The starting design was a 67-residue minibinder that rested its second and third helices, and the loop between them, against the enzyme 8-oxo-dGTP diphosphatase. Its acidic C-terminal tail stretched along a series of the target's lysines and arginines.

Target sequence: MSELWDLYDECRKPLNKTHIRGVPLLKGEYHIVVNIWTINRDGKILIDKRHPDKKFGGLWECTGGSVTIGEDSITGALRELDEEVGIKATPKELILIHSIRLADRFVDTYIVNKDVDIDSLVLQEEEVTEARFVTLNELDKLCLNNKIIIKERYKMYRDKIALYTR

Starting binder: MTEDERKVLAALDLARNFDGSQDSLERIQDALDAIDWSAVAETPDGQELAGLYDEVLKRMDLSYDDY

Backbone model:
Amino acid sequence: MSELWDLYDECRKPLNKTHIRGVPLLKGEYHIVVNIWTINRDGKILIDKRHPDKKFGGLWECTGGSVTIGEDSITGALRELDEEVGIKATPKELILIHSIRLADRFVDTYIVNKDVDIDSLVLQEEEVTEARFVTLNELDKLCLNNKIIIKERYKMYRDKIALYTR
Amino acid sequence: MTEDERKVLAALDLARNFDGSQDSLERIQDALDAIDWSAVAETPDGQELAGLYDEVLKRMDLSYDDY
């Protein structure tokens, strides 16, 4: 079954129209994507290594994916956390730190403070080959060395992440 | 006008004039590397630049968000 998205206009107003993943969006149509940075009690940041068979395989990223039909942004973020890394959080634990409109989507970026051990994670094996908790300095170094997928977006909100790694 | 605002405007000009070539992409990327994104991310010009750069990436088949 194909994944379905609700669509929005450039002002993020609902278009009341659904879209099939994989079909190009028309001008003026946007879906919603969520990104989530999990930060543990030690102030370390969860990153996932993309499966080598995927586009940009072997690079690091945070948890994320598309908001699907019938979900709001927070609901999609909670679902992606559970599906990709097995982290179960509540809406009150998510902190929205950044939103931006890109060419065909809005991207909402969250932090979640969750004291989980790397061994407690349940990785979605088709998507992710490795997960790691890293310090802010290590993440900055990965960014500098072009090892993370969302380099420019990371630079936009990196200082907000820093507040939660202390 | 601040230096950060001037850098954003220069990058916008490069992105608006993107011609589909690797050289054009690299000039845009060099301009982006000089920007303090934390200073400009919430400004209208910074937001427009991020959107235009995403369009450039999509045209070069370099988009990386999961769909």
């Amino acid at each position: 079954m194909s994944e379905l998205w609700d669509l929005y206009d450039e002002c993020r107003k609902p278009l009341n129209k659904t879209h099939i993943r994989g079909v190009p969006l028309l001008k003026g149509e946007y879906h919603i994507v969520v990104n989530i940075w999990t930060i543990n009690r030690d102030g370390k940041i969860l990153i996932d290594k993309r499966h080598p068979d995927k586009k940009f395989g072997g690079l690091w990223e945070c948890t994320g994916g598309s908001v699907t039909i019938g979900e709001d942004s927070i609901t999609g973020a909670l679902r992606e956390l559970d599906e990709e890394v097995g982290i179960k959080a509540t809406p009150k634990e998510l902190i929205l730190i950044h939103s931006i409109r890109l060419a065909d989507r809005f991207v909402d970026t969250y932090i979640v403070n969750k004291d989980v051990d790397i061994d407690s994670l349940v990785l979605q094996e088709e998507e992710v080959t490795e997960a790691r908790f890293v310090t802010l300095n290590e993440l900055d170094k990965l960014c500098l060395n072009n090892k993370i997928i969302i380099k420019e977006r990371y630079k936009m909100y990196r200082d907000k992440i820093a507040l939660y790694t202390r | 006008m601040t230096e950060d605002e001037r850098k954003v405007l220069a990058a916008l000009d490069l992105a608006r004039n993107f011609d589909g070539s690797q050289d054009s992409l690299e000039r845009i990327q060099d301009a982006l590397d000089a920007i303090d994104w934390s200073a400009v991310a919430e400004t209208p010009d910074g937001q427009e630049l991020a959107g235009l750069y995403d369009e450039v990436l999509k045209r070069m088949d370099l988009s990386y968000d999961d769909y």

The structures and the changes in binding described here all came from computation, not from measurement.

The binder's Trp37 lay against Lys155 and Met156 of a target helix. On helix 3, its Asp54 formed a salt bridge with target Arg105, and in the tail its Tyr64 nestled against target Phe56, Ile149 and Ile150. Each step below was compared with the parent, meaning the best design up to that point.

The first step made two substitutions in the binder's tail, Leu62 to Phe and Ser63 to Glu, and the model expected binding to fall sharply. Leu62 had grazed target Lys55 and Phe56, while the backbone of Ser63 hydrogen-bonded to that lysine. The variant could not be placed reliably, and neither substitution could be blamed alone.

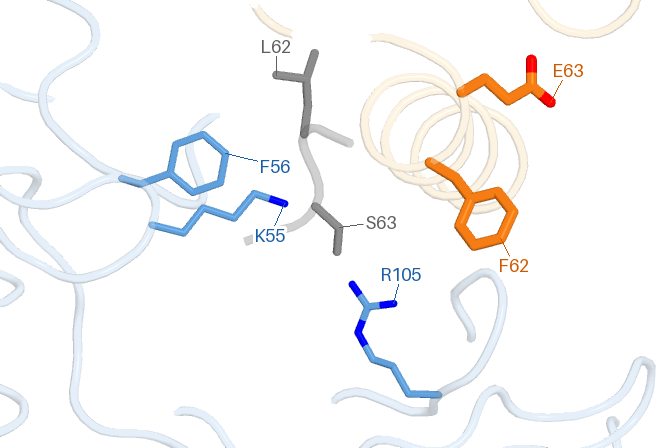
Leu62 to Phe and Ser63 to Glu, with old side chains in gray, new ones in orange, and target Lys55, Phe56 and Arg105 in blue. Only one of the repeated predictions is pictured each time, with dashes for its possible hydrogen bonds; the text counts only contacts that most of the models share.

Tyr67 to His, at the tip of the tail, was predicted to stabilize the complex. The tyrosine had leaned on target Trp5, His31 and Arg105. Histidine settled elsewhere, against target Glu61, Gly64 and Glu84, with a hydrogen bond to Glu61. A small polar ring that can donate hydrogen bonds probably suited this acidic patch. The variant became the parent.

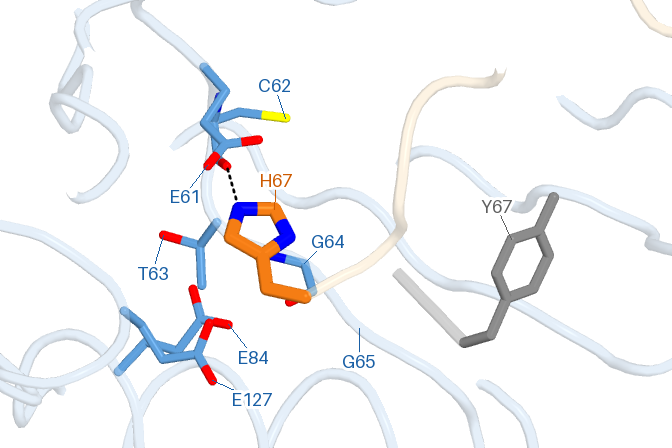
Tyr67 to His, with target Glu61, Gly64 and Glu84.

Changing Asp65 to Trp and Asp66 to Val left the parent as much the better predicted binder. In the parent, Asp65 had no lasting partner and Asp66 only brushed target Arg21, so direct contacts did not explain why the variant lacked a dependable placement. Losing negative charge near the target's basic residues may have mattered.

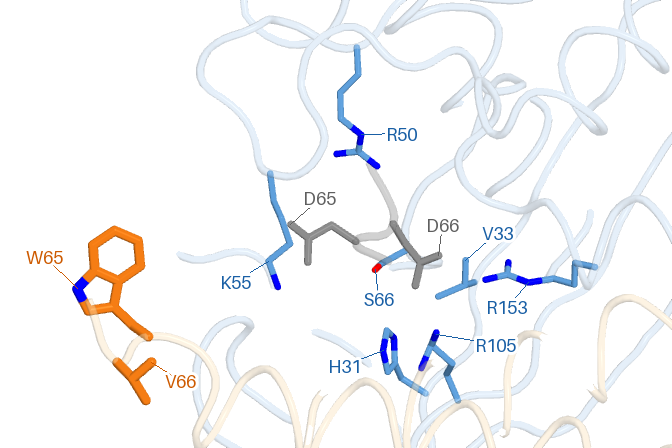
Asp65 to Trp and Asp66 to Val, with target Arg50, Lys55, Arg105 and Arg153.

With Asp54 to Leu in helix 3, the modelled binding was far worse. The aspartate had fitted against target Leu102 and Ala103, hydrogen-bonded to the Ala103 backbone and paired with Arg105, despite the like charge of target Asp104 nearby. Leucine is similar in size but can make neither polar interaction. The binder adopted a different pose, with Leu54 against target Ile149, suggesting that the aspartate had helped position the helix.

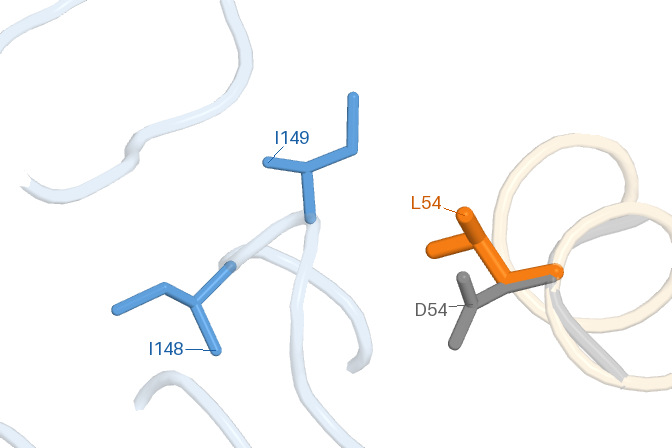
Asp54 to Leu, with target Ile148 and Ile149.

For His67 to Arg, the model expected a steep drop in binding. Arginine might seem a natural partner for target Glu61 and Glu84, which the histidine touched, but no trustworthy arrangement of the complex emerged. Complementary charge was apparently not enough.

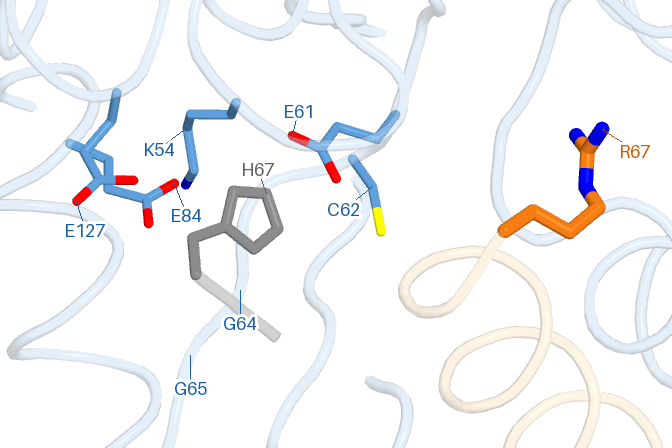
His67 to Arg, with target Glu61, Glu84 and Glu127.

Asp66 to Gly together with His67 to Tyr greatly destabilized the computed complex, leaving its geometry uncertain. The pair removed the histidine that bonded to target Glu61 and the aspartate near target Arg21. Glycine may also have loosened the tail, though this step could not separate the effects.

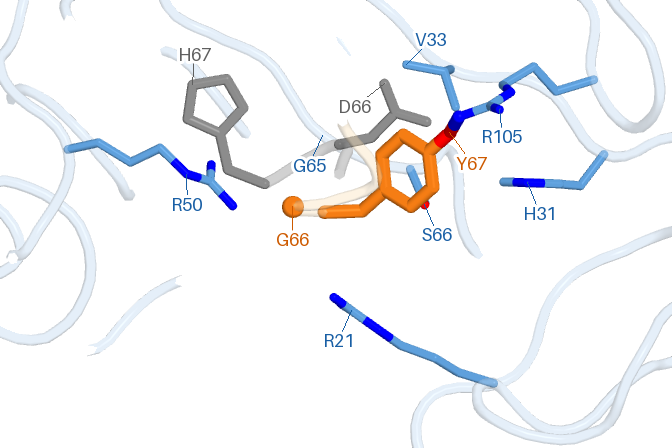
Asp66 to Gly and His67 to Tyr, with target Arg21, His31, Arg50 and Arg105.

After Asp65 to Leu alone, the parent remained far ahead in predicted binding. Leucine found target Trp5 where the aspartate had no regular contact, but the binder's Leu62 lost its hold on target Phe56. A new hydrophobic contact may have come at the cost of disturbing the rest of the tail.

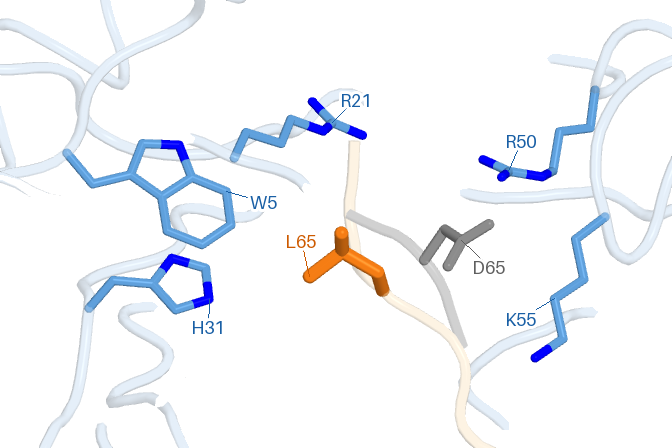
Asp65 to Leu, with target Trp5, Arg21 and His31.

Carrying Glu55 to Phe in helix 3 and Leu62 to Gly in the tail, the binder was expected to bind much less well. Glu55 had only skimmed target Ala103, whereas Leu62 had rested on target Phe56 with a side chain that glycine lacks. That loss was a possible cause, but with two substitutions and no reliable structure it remained a guess.

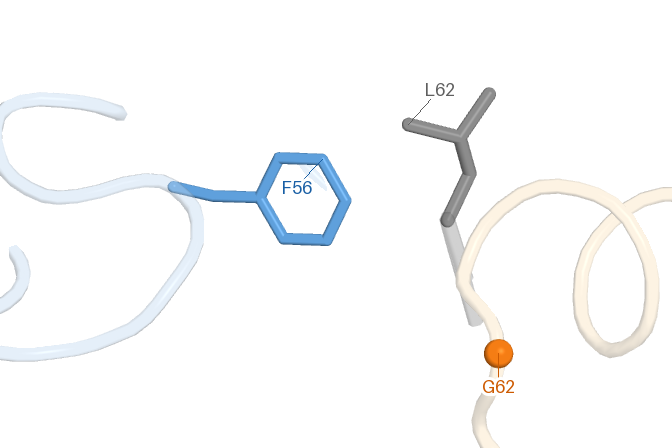
Leu62 to Gly, with target Phe56.

For Trp37 to Val, in the loop after helix 2, the model anticipated a large loss of binding. The broad indole ring had covered target Lys155 and Met156, both of which offer long nonpolar stretches of side chain. Valine was probably too small to span them, and the variant found no convincing seat on the target.

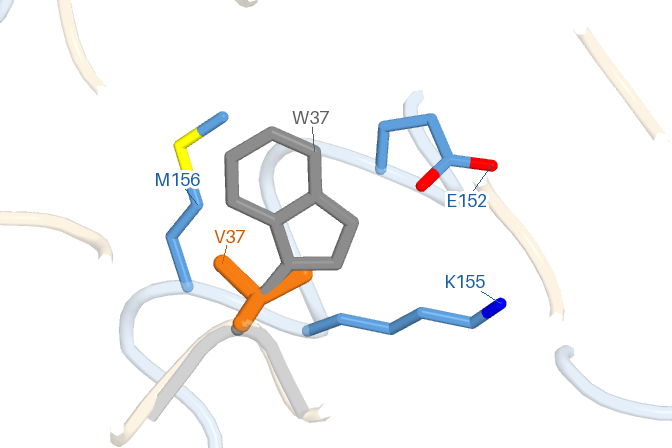
Trp37 to Val, with target Glu152, Lys155 and Met156.

The predicted result of Asp66 to Phe was a much less stable complex, with no well-defined binding mode. The aspartate's glancing contact with target Arg21 hardly accounted for this, but the single substitution showed that the position was sensitive in its own right.

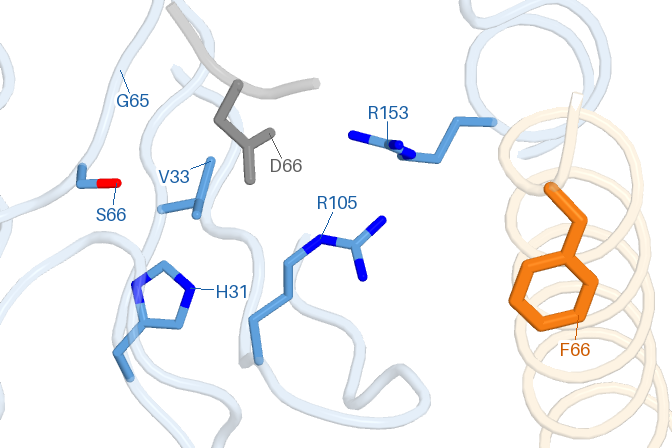
Asp66 to Phe, with target His31, Val33, Arg105 and Arg153.

Ala50 to Trp, in helix 3, left the parent as the better modelled binder. Alanine had scarcely reached target Ile100, Leu102 and Met156, while tryptophan pressed against Ile100, Glu152 and Met156. Elsewhere, binder Tyr53 gained a hydrogen bond to target Glu152, and binder Asp33 moved away from that like charge but lost its salt bridge to target Lys151. The large ring may have filled the space only by shifting its neighbors.

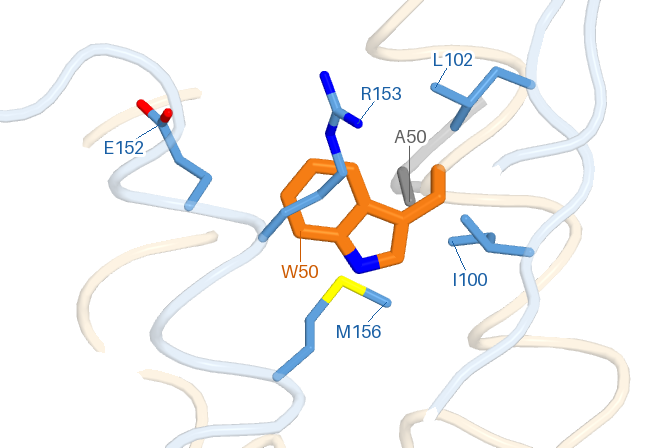
Ala50 to Trp, with target Ile100, Glu152 and Met156.

With Asp66 to Tyr in place, binding was computed to be far weaker. The faint contact with target Arg21 disappeared, and tyrosine found no stable partner. Both aromatic replacements had now fared badly, consistent with a preference for a small acidic residue here.

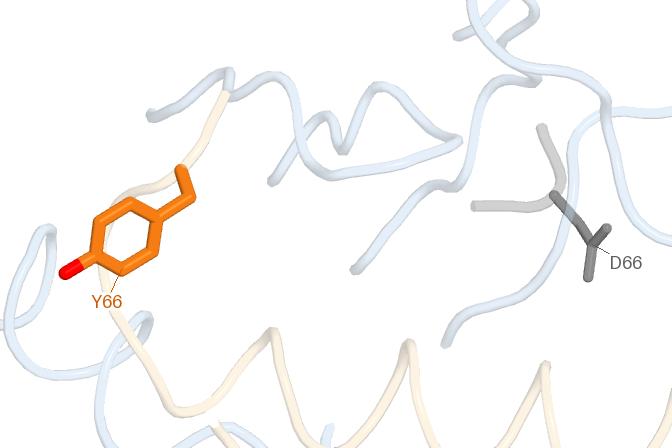
Asp66 to Tyr in the binder, with no target residue near enough to be drawn.

For Asp54 to Tyr, the model expected binding to fall a long way, and it could not settle on a placement. Like leucine, tyrosine removed the carboxylate that engaged target Arg105 and the Ala103 backbone. Its hydroxyl, uncharged and at the end of a bulky ring, was presumably a poor substitute.

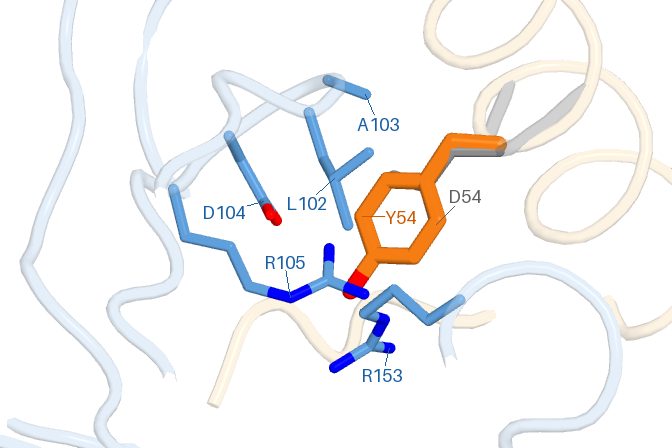
Asp54 to Tyr, with target Leu102, Ala103, Asp104 and Arg105.

Ala50 to Gly severely destabilized the predicted complex and left the binder's position unresolved. Only a methyl group was removed, one in light contact with target Ile100, Leu102 and Met156. Glycine also favors helices much less than alanine does, so it may have weakened helix 3 while leaving that hydrophobic patch uncovered.

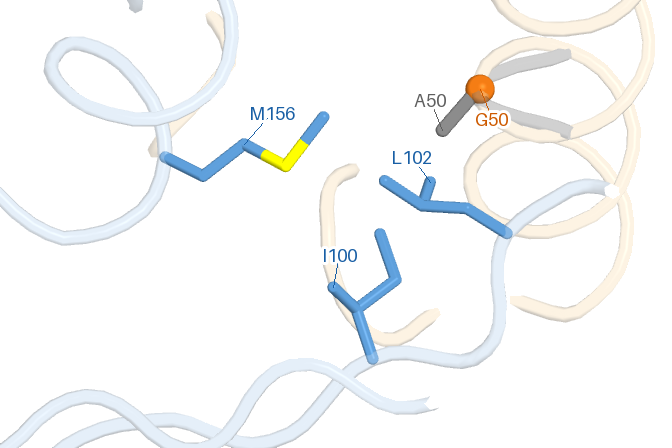
Ala50 to Gly, with target Ile100, Leu102 and Met156.

When Ser63 to Asp was combined with His67 to Arg, the parent was still predicted to bind better. Asp63 turned the serine's light contact with target Lys55 into a salt bridge. Arg67 occupied the histidine's patch and formed salt bridges with target Asp48, Glu61 and Glu84. The loss was smaller than with Arg67 alone, so Asp63 appeared to help in this setting. The contacts did not explain the remaining deficit, although stripping water from charged groups can cost more than salt bridges repay.

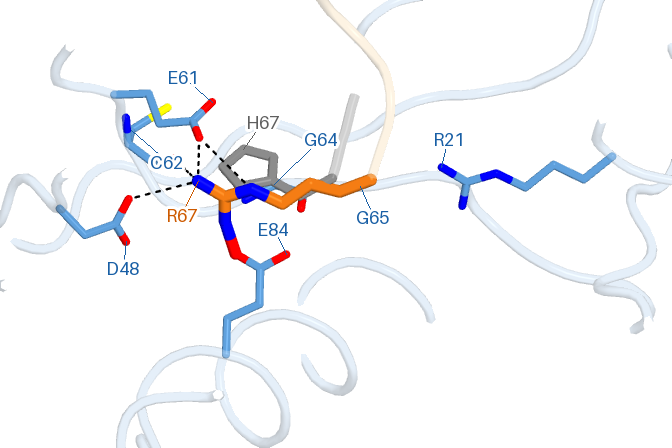
His67 to Arg, with target Asp48, Glu61 and Glu84.

With Ser38 to Lys and Ser63 to Asp, the binder was modelled as binding far worse. Ser38, in the loop after helix 2, had sat at the edge of target Lys155 and Asp159, so a lysine there could meet repulsion as well as attraction. No dependable structure was available to check this, and Asp63 evidently did not guarantee a benefit.

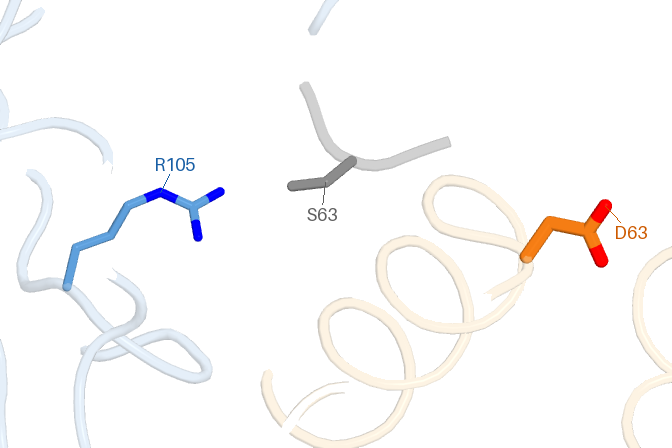
Ser63 to Asp, with target Arg105.

For Gly46 to Ala and Ala50 to Leu, both in helix 3, the model expected binding to rise greatly. Ala46 just reached target Met156, where glycine had made no consistent contact, and Leu50 fitted against target Ile100, Glu152, Arg153 and Met156. Leucine may have offered a useful size between alanine and tryptophan, while Ala46 may have steadied the helix, but neither was tested alone.

The gain came even though binder Asp33 lost its salt bridge to target Lys155, and binder Tyr53 and Leu62 came away from target Glu152 and Phe56, respectively. Both substitutions joined His67 in the new parent.

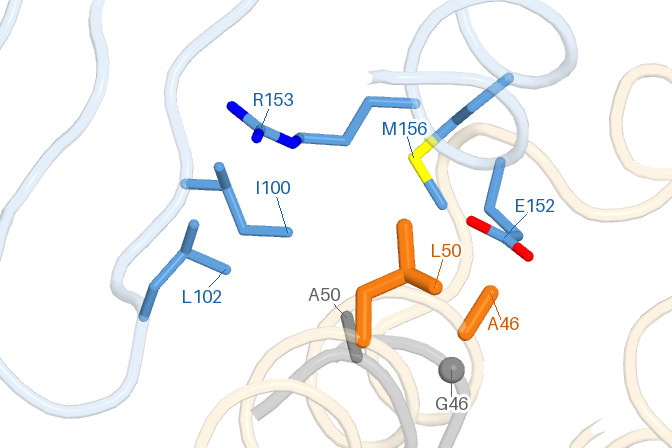
Gly46 to Ala and Ala50 to Leu, with target Ile100, Glu152, Arg153 and Met156.

Gly51 to Glu, next along helix 3, left the computed stability of the complex about the same. Glycine had made only marginal contact with the target, whereas glutamate lay along target Arg101 and Leu102 and formed a salt bridge with the arginine. The cost of immobilizing a flexible, well-hydrated side chain may have cancelled the benefit. The substitution was not kept.

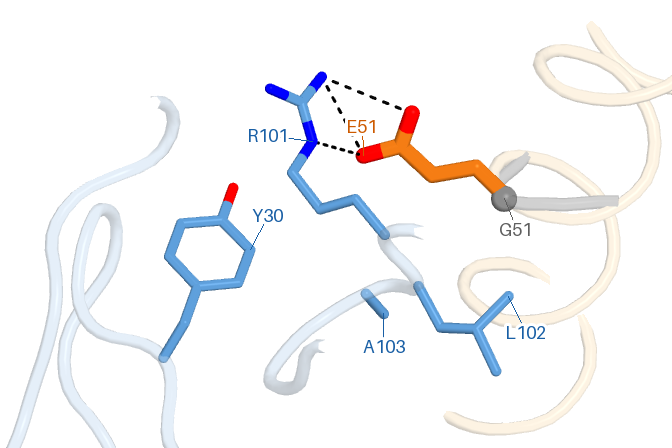
Gly51 to Glu, with target Arg101, Leu102 and Ala103.

Asp61 to Gly, at the base of the tail, gave a variant predicted to outperform the parent. The salt bridge to target Lys55 was lost, but the backbone hydrogen bond to it survived. Binder Leu62 returned to target Phe56, the backbone of binder Tyr64 bonded to target Arg105, and binder Gln47 gained a hydrogen bond to the backbone of target Ser99. Glycine's conformational freedom may have let helix and tail seat themselves together. This substitution was kept.

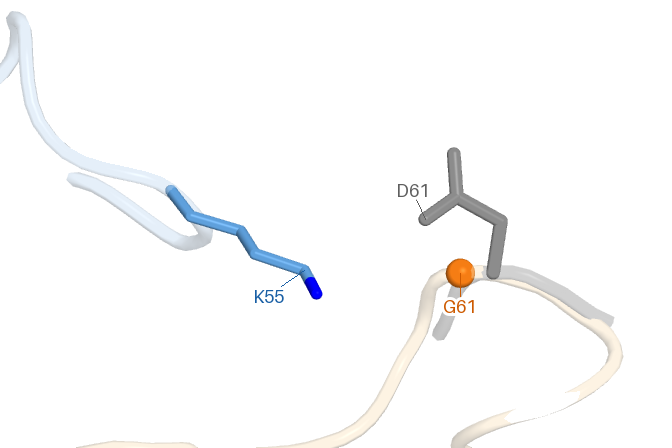
Asp61 to Gly, with target Lys55.

The best design overall therefore carried Gly46 to Ala, Ala50 to Leu, Asp61 to Gly and Tyr67 to His. It was predicted to bind far better than the starting design, and its interface was modelled with confidence.

Final binder: MTEDERKVLAALDLARNFDGSQDSLERIQDALDAIDWSAVAETPDAQELLGLYDEVLKRMGLSYDDH

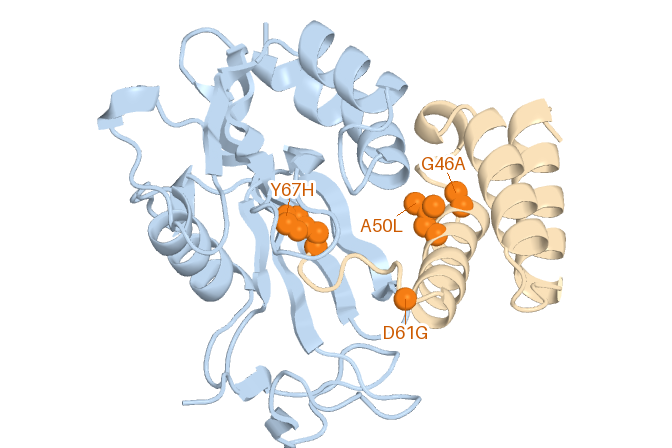
The final complex, with the target in pale blue, the binder in pale orange and the side chains that differ from the start as orange spheres.

Across the body of the binder, the predictions favored hydrophobic cover for target Ile100 and Met156, with a polar anchor beside it. That meant a broad aromatic at binder position 37, a medium-sized leucine at 50 accompanied by alanine at 46, and aspartate at 54 to engage target Arg105 and the Ala103 backbone. They disfavored valine at 37, glycine or tryptophan at 50, and leucine or tyrosine at 54.

In the tail, they favored glycine at 61 and histidine at 67, the latter beside target Glu61, over either tyrosine or arginine. Binder Leu62 and Tyr64 covered target Phe56, although the former was never changed alone and the latter never changed at all. The aspartates at 65 and 66 were best left in place, and in the final model Asp66 paired with target Arg50 and Lys54. Above all, the predictions argued against trading those acidic residues for hydrophobic bulk, or assuming that an extra contact or salt bridge would make a better binder.